# Fitting a nanobody to a DUF2922 protein

The surface this nanobody covers lies across a helix, neighbouring strands and loops of a DUF2922 domain-containing protein from Bacillaceae. It combines hydrophobic side chains with several acidic ones. All structures and binding effects described here are computed predictions, not experimental measurements.

Target sequence: MKTLELHFVTSAGKTARLTVEQPQEPVNPEEVKEAMQSIIDAGVFIDSEGNTYEEIKAARLVERTVTEYSLN

Starting nanobody: DVQLVESGGGLVQAGGSLRLSCAASGFTFDSIAEYWGRQAPGKGREWVSFIYVPIGWIAYASSVKGRFTISRDNAKNTLYLQMNNLKPEDTALYYCAKRPRDSTRPGGWSWGQGTQVTVSS

Backbone model:
Amino acid sequence: MKTLELHFVTSAGKTARLTVEQPQEPVNPEEVKEAMQSIIDAGVFIDSEGNTYEEIKAARLVERTVTEYSLN
Amino acid sequence: DVQLVESGGGLVQAGGSLRLSCAASGFTFDSIAEYWGRQAPGKGREWVSFIYVPIGWIAYASSVKGRFTISRDNAKNTLYLQMNNLKPEDTALYYCAKRPRDSTRPGGWSWGQGTQVTVSS
Repeated sequence: MKTLELHFVTSAGKTARLTVEQPQEPVNPEEVKEAMQSIIDAGVFIDSEGNTYEEIKAARLVERTVTEYSLN
Repeated sequence: DVQLVESGGGLVQAGGSLRLSCAASGFTFDSIAEYWGRQAPGKGREWVSFIYVPIGWIAYASSVKGRFTISRDNAKNTLYLQMNNLKPEDTALYYCAKRPRDSTRPGGWSWGQGTQVTVSS
């Protein structure tokens, strides 16, 4: 299962993150940028301290895999 | 211009459910992004759920994840918010917003007037 992490710089200069679960692939970077800009332009996306999302920082496609071994 | 009208709010007991709707009137524009926001008395506005329409990306605020579900009826250009397991802290004016695909237009977003959701303990 993959997730897309959207990283922003807030008005306080810190990183905020939004996570998209099961993103449609392939991930188009230009669509990612447009989506992130739409989020910034909304002006209502804020971190827990009330700082707004102001700049695009990065986007990451993250996959976690788990291999379980039987130890019995 | 497009007017957004929310409906489905009301008074509900904690643990209950409501389904909010956001309909656009006037000539349609293709949305590229839509969200639900809320504002509780004496607090700032906060986002609740977001959808990036072309590819169906959905995000939720952590306070509502697992309880709220955003969806769209593309034929009717209607945005929905299914709210389950409601809590008193969900009490707020809920409003929808839509952004047209033409990202070069000034203004960017259109908002509705909101619908009140009140959750009693």

Numbering is sequential along each chain and follows no antibody scheme. Each mutant is built on the working design, the best so far, and compared with it. Substitutions are always in the binder.

## 1. W57Q

W57Q is predicted to make the nanobody bind worse. In CDR2, Trp57 rests against target Leu4, Leu6, Val20, Val32 and Ala35, spanning strands and helix. Glutamine is smaller and polar, probably a poor match for this hydrophobic patch, although the mutant cannot be placed reliably. Trp57 stays.

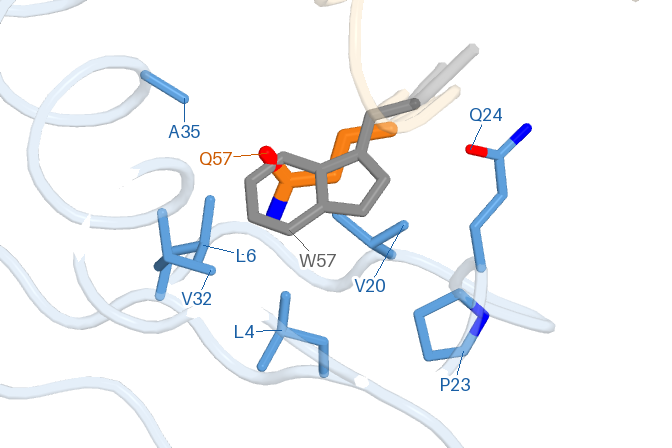
W57Q near target Leu4, Val20 and Val32, with the old side chain gray, the new one orange and target residues blue. Dashes in these pictures mark polar contacts in a single prediction; the text goes by what most predictions agree on, which may be fewer bonds.

## 2. W109H

Modelling places W109H about level with the working design. Both rings lie against target Ala42, suggesting that this CDR3 contact does not need tryptophan's full bulk. Trp109 is retained.

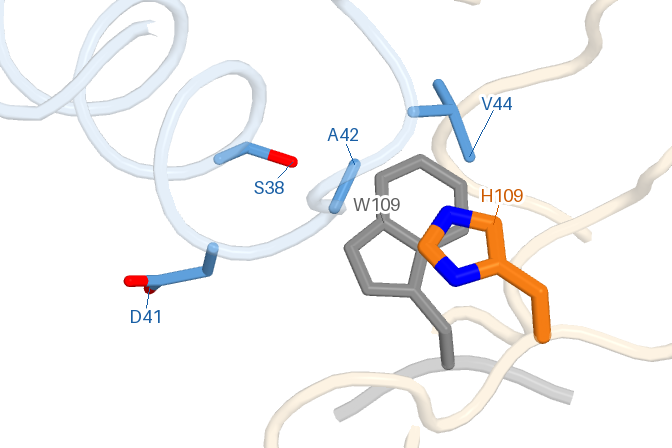
W109H beside target Ser38, Asp41, Ala42 and Val44.

## 3. R99N

For R99N, the expected consequence for complex formation is little change. Arg99 in CDR3 forms a salt bridge with target Asp41, whereas asparagine only grazes target Ser38. The bridge may contribute little net energy, as is common when charges must shed water to pair. Arg99 remains.

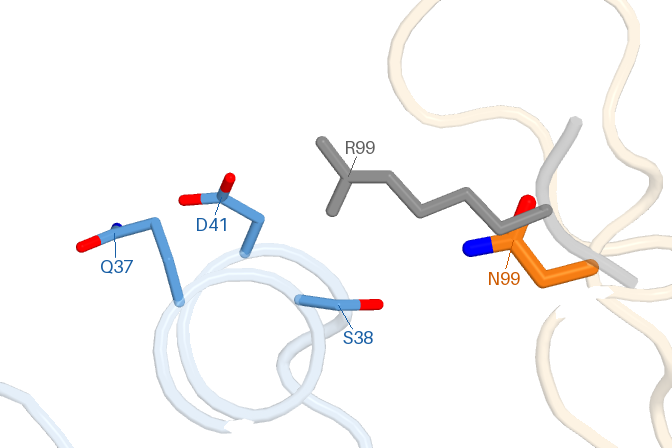
R99N beside target Gln37, Ser38 and Asp41.

## 4. W57Y/T104Y

W57Y/T104Y is predicted to be strongly affinity-enhancing. Tyr57 keeps contact with target Leu4 and Val20, exchanges Leu6, Val32 and Ala35 for the loop residues Pro23 and Gln24, and hydrogen-bonds to the Gln24 backbone. Binder Tyr52 and Ile55 now reach target Glu31, and Ile55 also meets Gln24, while binder Lys65 loses its salt bridge to target Glu21.

Tyr104 has no lasting contact, so a better-fitting ring at position 57 is the likelier cause, though neither substitution is tested alone. Both enter the working design.

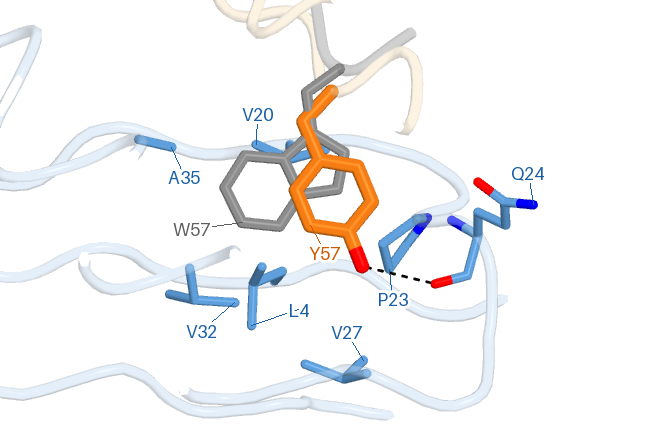
W57Y among target Leu4, Val20, Pro23 and Gln24.

## 5. Y57M/G107E

Y57M/G107E makes the modelled binding worse. Met57 touches target Leu6, Val20 and Ala35 but gives up the loop, and Glu107 loses glycine's faint contact with target Asp41. Binder Ile32, Tyr52 and Ile55 also lose contacts. A flexible chain may brace this region less well than a ring, or the added charge may be unwelcome near an acidic helix. The pair is discarded.

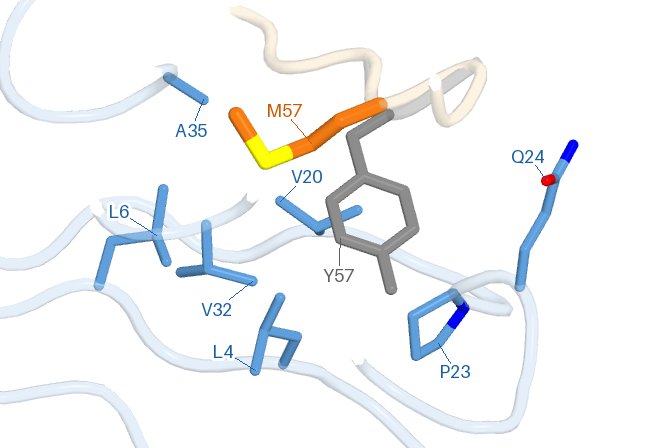
Y57M among target Leu6, Val20, Gln24 and Ala35.

## 6. Y52D/P106S

The prediction puts Y52D/P106S below the working design. Tyr52 in CDR2 lies along target Glu31, Glu34 and Ala35 and hydrogen-bonds to Glu34. Aspartate keeps only Ala35, and the nanobody shifts on the target. Binder position 106 has no stable contact before or after, so lost packing and charge repulsion at 52 are plausible causes. Neither substitution is kept.

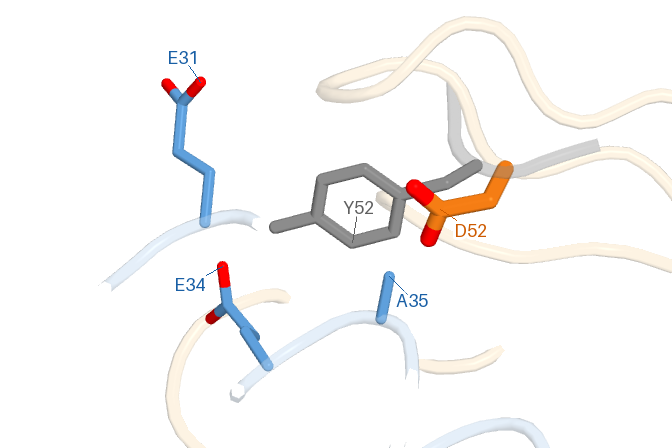
Y52D facing target Glu31, Glu34 and Ala35.

## 7. P54K/R99W

P54K/R99W brings a large predicted loss in complex formation. Beforehand, Pro54 in CDR2 brushes target Glu31 and Arg99 bonds to target Ser38 and Asp41. The mutant has no dependable bound structure, so contacts cannot show whether losing a rigid proline or adding a bulky tryptophan is responsible. Both are dropped.

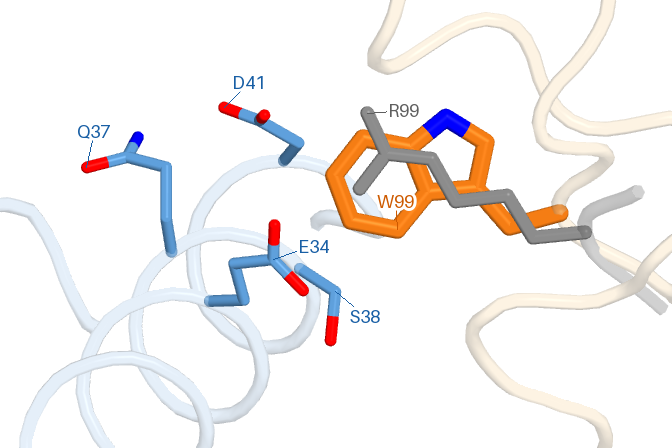
R99W near target Glu34, Gln37, Ser38 and Asp41.

## 8. G108A

G108A is computed to be affinity-enhancing. Neither residue holds a contact with the target, and binder Ile55 loses its contact with target Gln24, so the interface does not explain the gain. Alanine restricts the backbone more than glycine and may steady CDR3. Ala108 is carried forward.

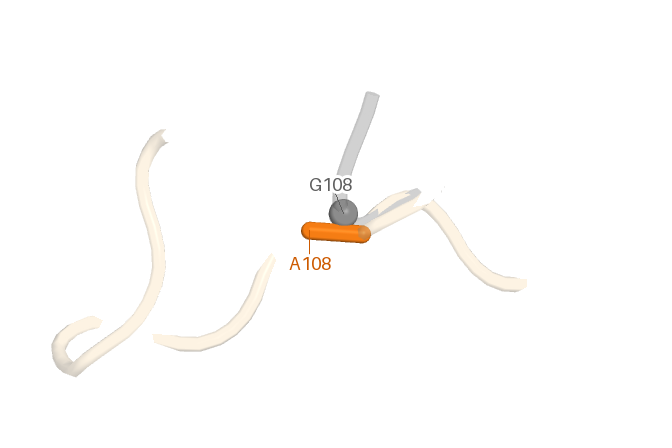
G108A, with no target residue close enough to be drawn.

## 9. Y52F

Y52F is expected to make the nanobody bind far worse. Removing just the hydroxyl eliminates the hydrogen bond to target Glu34 and the packing against Glu31 and Glu34, leaving Ala35. Binder Tyr57 also releases target Gln24, and binder Lys65 its hydrogen bond to target Thr19. The hydroxyl appears to position CDR2 as a whole, and Tyr52 stays.

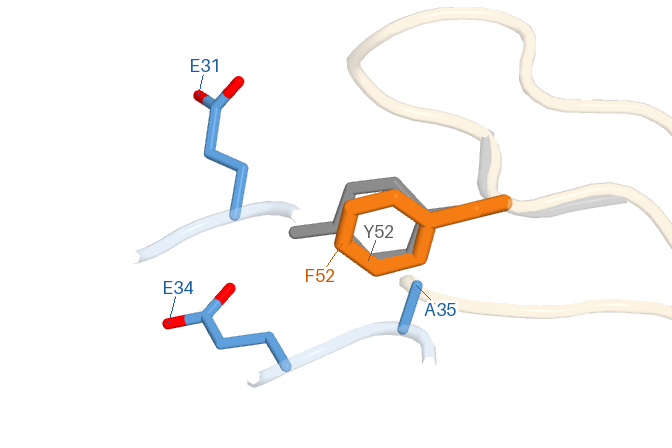
Y52F facing target Glu31, Glu34 and Ala35.

## 10. Y35F/R99D

Modelling ranks Y35F/R99D far below the working design. In CDR1, Phe35 preserves tyrosine's contacts with target Val44 and Phe45. Asp99 loses arginine's bonds to target Ser38 and Asp41, and binder Tyr57 loses its hydrogen bond. Since asparagine is tolerated at 99, repulsion from Asp41 is a likelier explanation than the missing bridge alone. The pair is set aside.

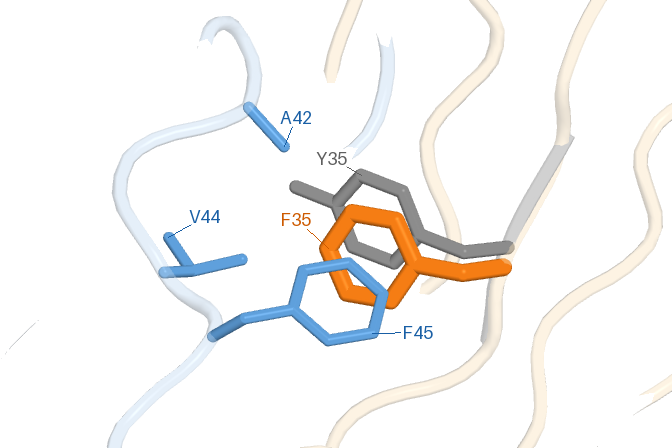
Y35F beside target Ala42, Val44 and Phe45.

## 11. P54K/I58Y

For P54K/I58Y, the computed result is a large loss in binding. Lys54 gains a salt bridge to target Glu31, while Tyr58, like isoleucine, only skims the target strand around Val20. Elsewhere, binder Ile32 leaves target Glu34, and binder Lys65 and Arg99 lose hydrogen bonds. Both mutants containing P54K fare badly, hinting that proline shapes CDR2, but neither isolates it. The working design stands.

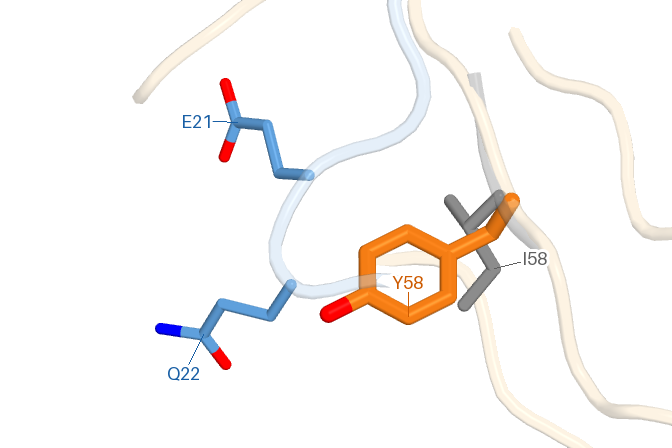
I58Y near target Glu21 and Gln22.

## 12. Y52R/Y57D

Y52R/Y57D is predicted to be severely affinity-reducing. The tyrosines engage the target's helix, strands and loop, whereas their charged replacements yield no trustworthy placement. Losing both rings and putting a carboxylate by the hydrophobic patch probably undermines CDR2's fit. Neither is adopted.

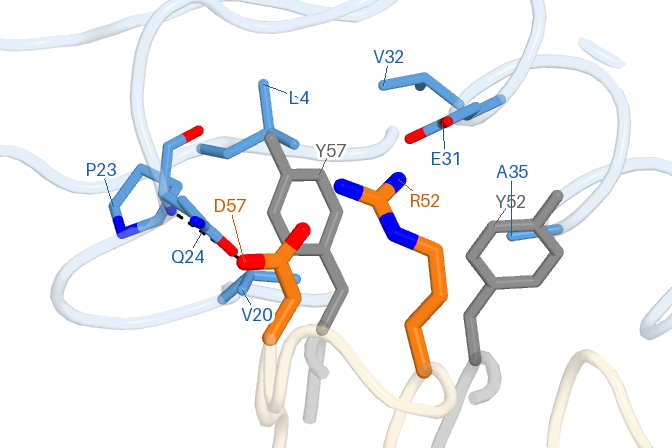
Y52R/Y57D near target Leu4, Val20, Glu31 and Ala35.

## 13. I55A/P100T

I55A/P100T makes the nanobody bind better in the model. Ile55 presses on target Glu31, whereas Ala55 only brushes Glu31 and Gln24. Binder Tyr57 gains target Val32 and gives up Gln24, so that hydrogen bond seems dispensable. The smaller residue may let the ring settle toward the helix, although position 100, without lasting contact in either form, could act through CDR3's shape. Both join the working design.

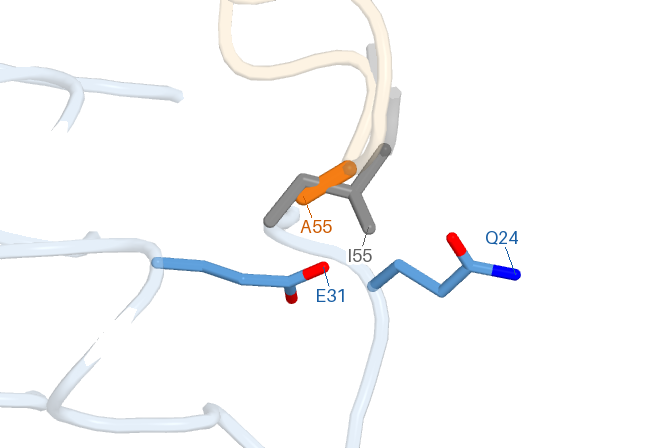
I55A near target Gln24 and Glu31.

## 14. A55Y/Y57M

The prediction places A55Y/Y57M far below the working design. Tyr55 adds hydrogen bonds to target Gln24 and Asn28 and lies against Val27, Asn28 and Glu31. Met57 keeps target Val20 and Val32 and gains Ala35, but loses Leu4 and Pro23. As in mutant 5, removing the ring may be costly, though bulk at 55 could also contribute. Both are rejected.

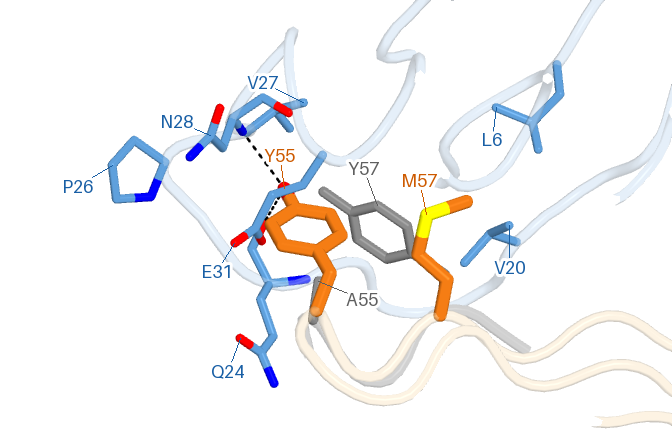
A55Y/Y57M among target Val20, Gln24, Val27, Asn28 and Glu31.

## 15. Y35F

Y35F alone makes essentially no difference to predicted complex formation. Either ring contacts target Ala42, Val44 and Phe45, and binder Trp111 now reaches Val44. This hydroxyl seems unnecessary, which further implicates R99D in mutant 10. Tyr35 is retained.

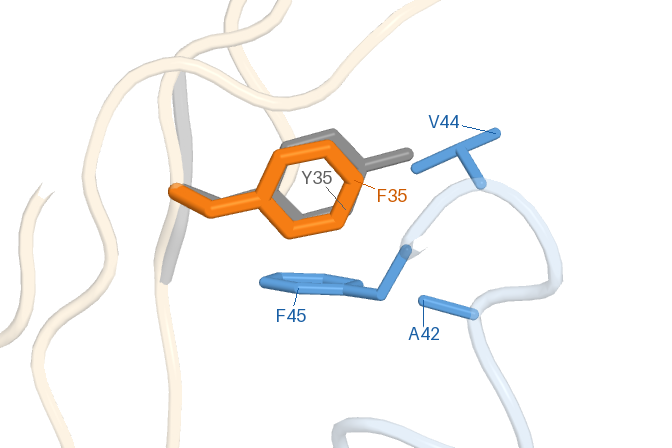
Y35F against target Ala42, Val44 and Phe45.

## 16. Y35F/F50V

Y35F/F50V is modelled as affinity-reducing. Phe50 in CDR2 spans target Ile39 and Phe45, but the shorter valine reaches only Phe45, and binder Phe35 loses target Ala42. Because Y35F alone is neutral, the loss probably comes from underfilling the space beside Ile39. The pair is not kept.

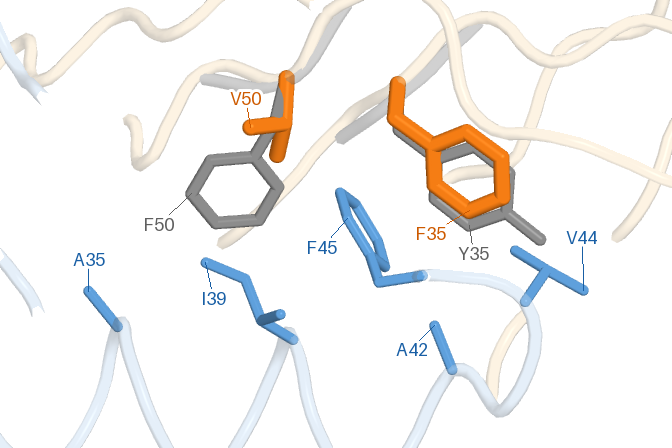
Y35F/F50V beside target Ile39, Ala42, Val44 and Phe45.

## What the target wants from a binder

The best design is mutant 13, which carries I55A/W57Y/P100T/T104Y/G108A. It is predicted to bind far better than the starting nanobody, and its interface is modelled with confidence.

Final sequence: DVQLVESGGGLVQAGGSLRLSCAASGFTFDSIAEYWGRQAPGKGREWVSFIYVPAGYIAYASSVKGRFTISRDNAKNTLYLQMNNLKPEDTALYYCAKRTRDSYRPGAWSWGQGTQVTVSS

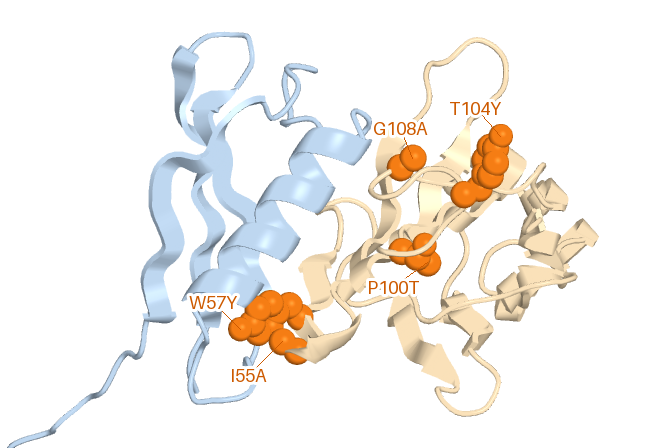
The final complex, with the target pale blue, the binder pale orange and side chains that differ from the start as orange spheres.

The predictions favor an aromatic core in CDR2. Binder Tyr57 covers target Leu4, Val20, Pro23 and Val32, binder Phe50 spans target Ile39 and Phe45, and binder Tyr52 offers its hydroxyl to target Glu34. Framework Trp47 and either tyrosine or phenylalanine at binder position 35 complete the packing around target Phe45.

Along the helix, binder Arg99 and Arg101 pair with target Asp41 and Glu34 respectively, although asparagine serves about as well at 99, as does histidine at 109. The models also prefer alanine at binder position 108 and the combination of Ala55 with Thr100.

They disfavor removing the Tyr52 hydroxyl, shrinking Phe50 or placing a nonaromatic residue at 57. On the less direct evidence of paired substitutions, they also argue against an acid at 99 and lysine in place of Pro54, even where that lysine gains a salt bridge.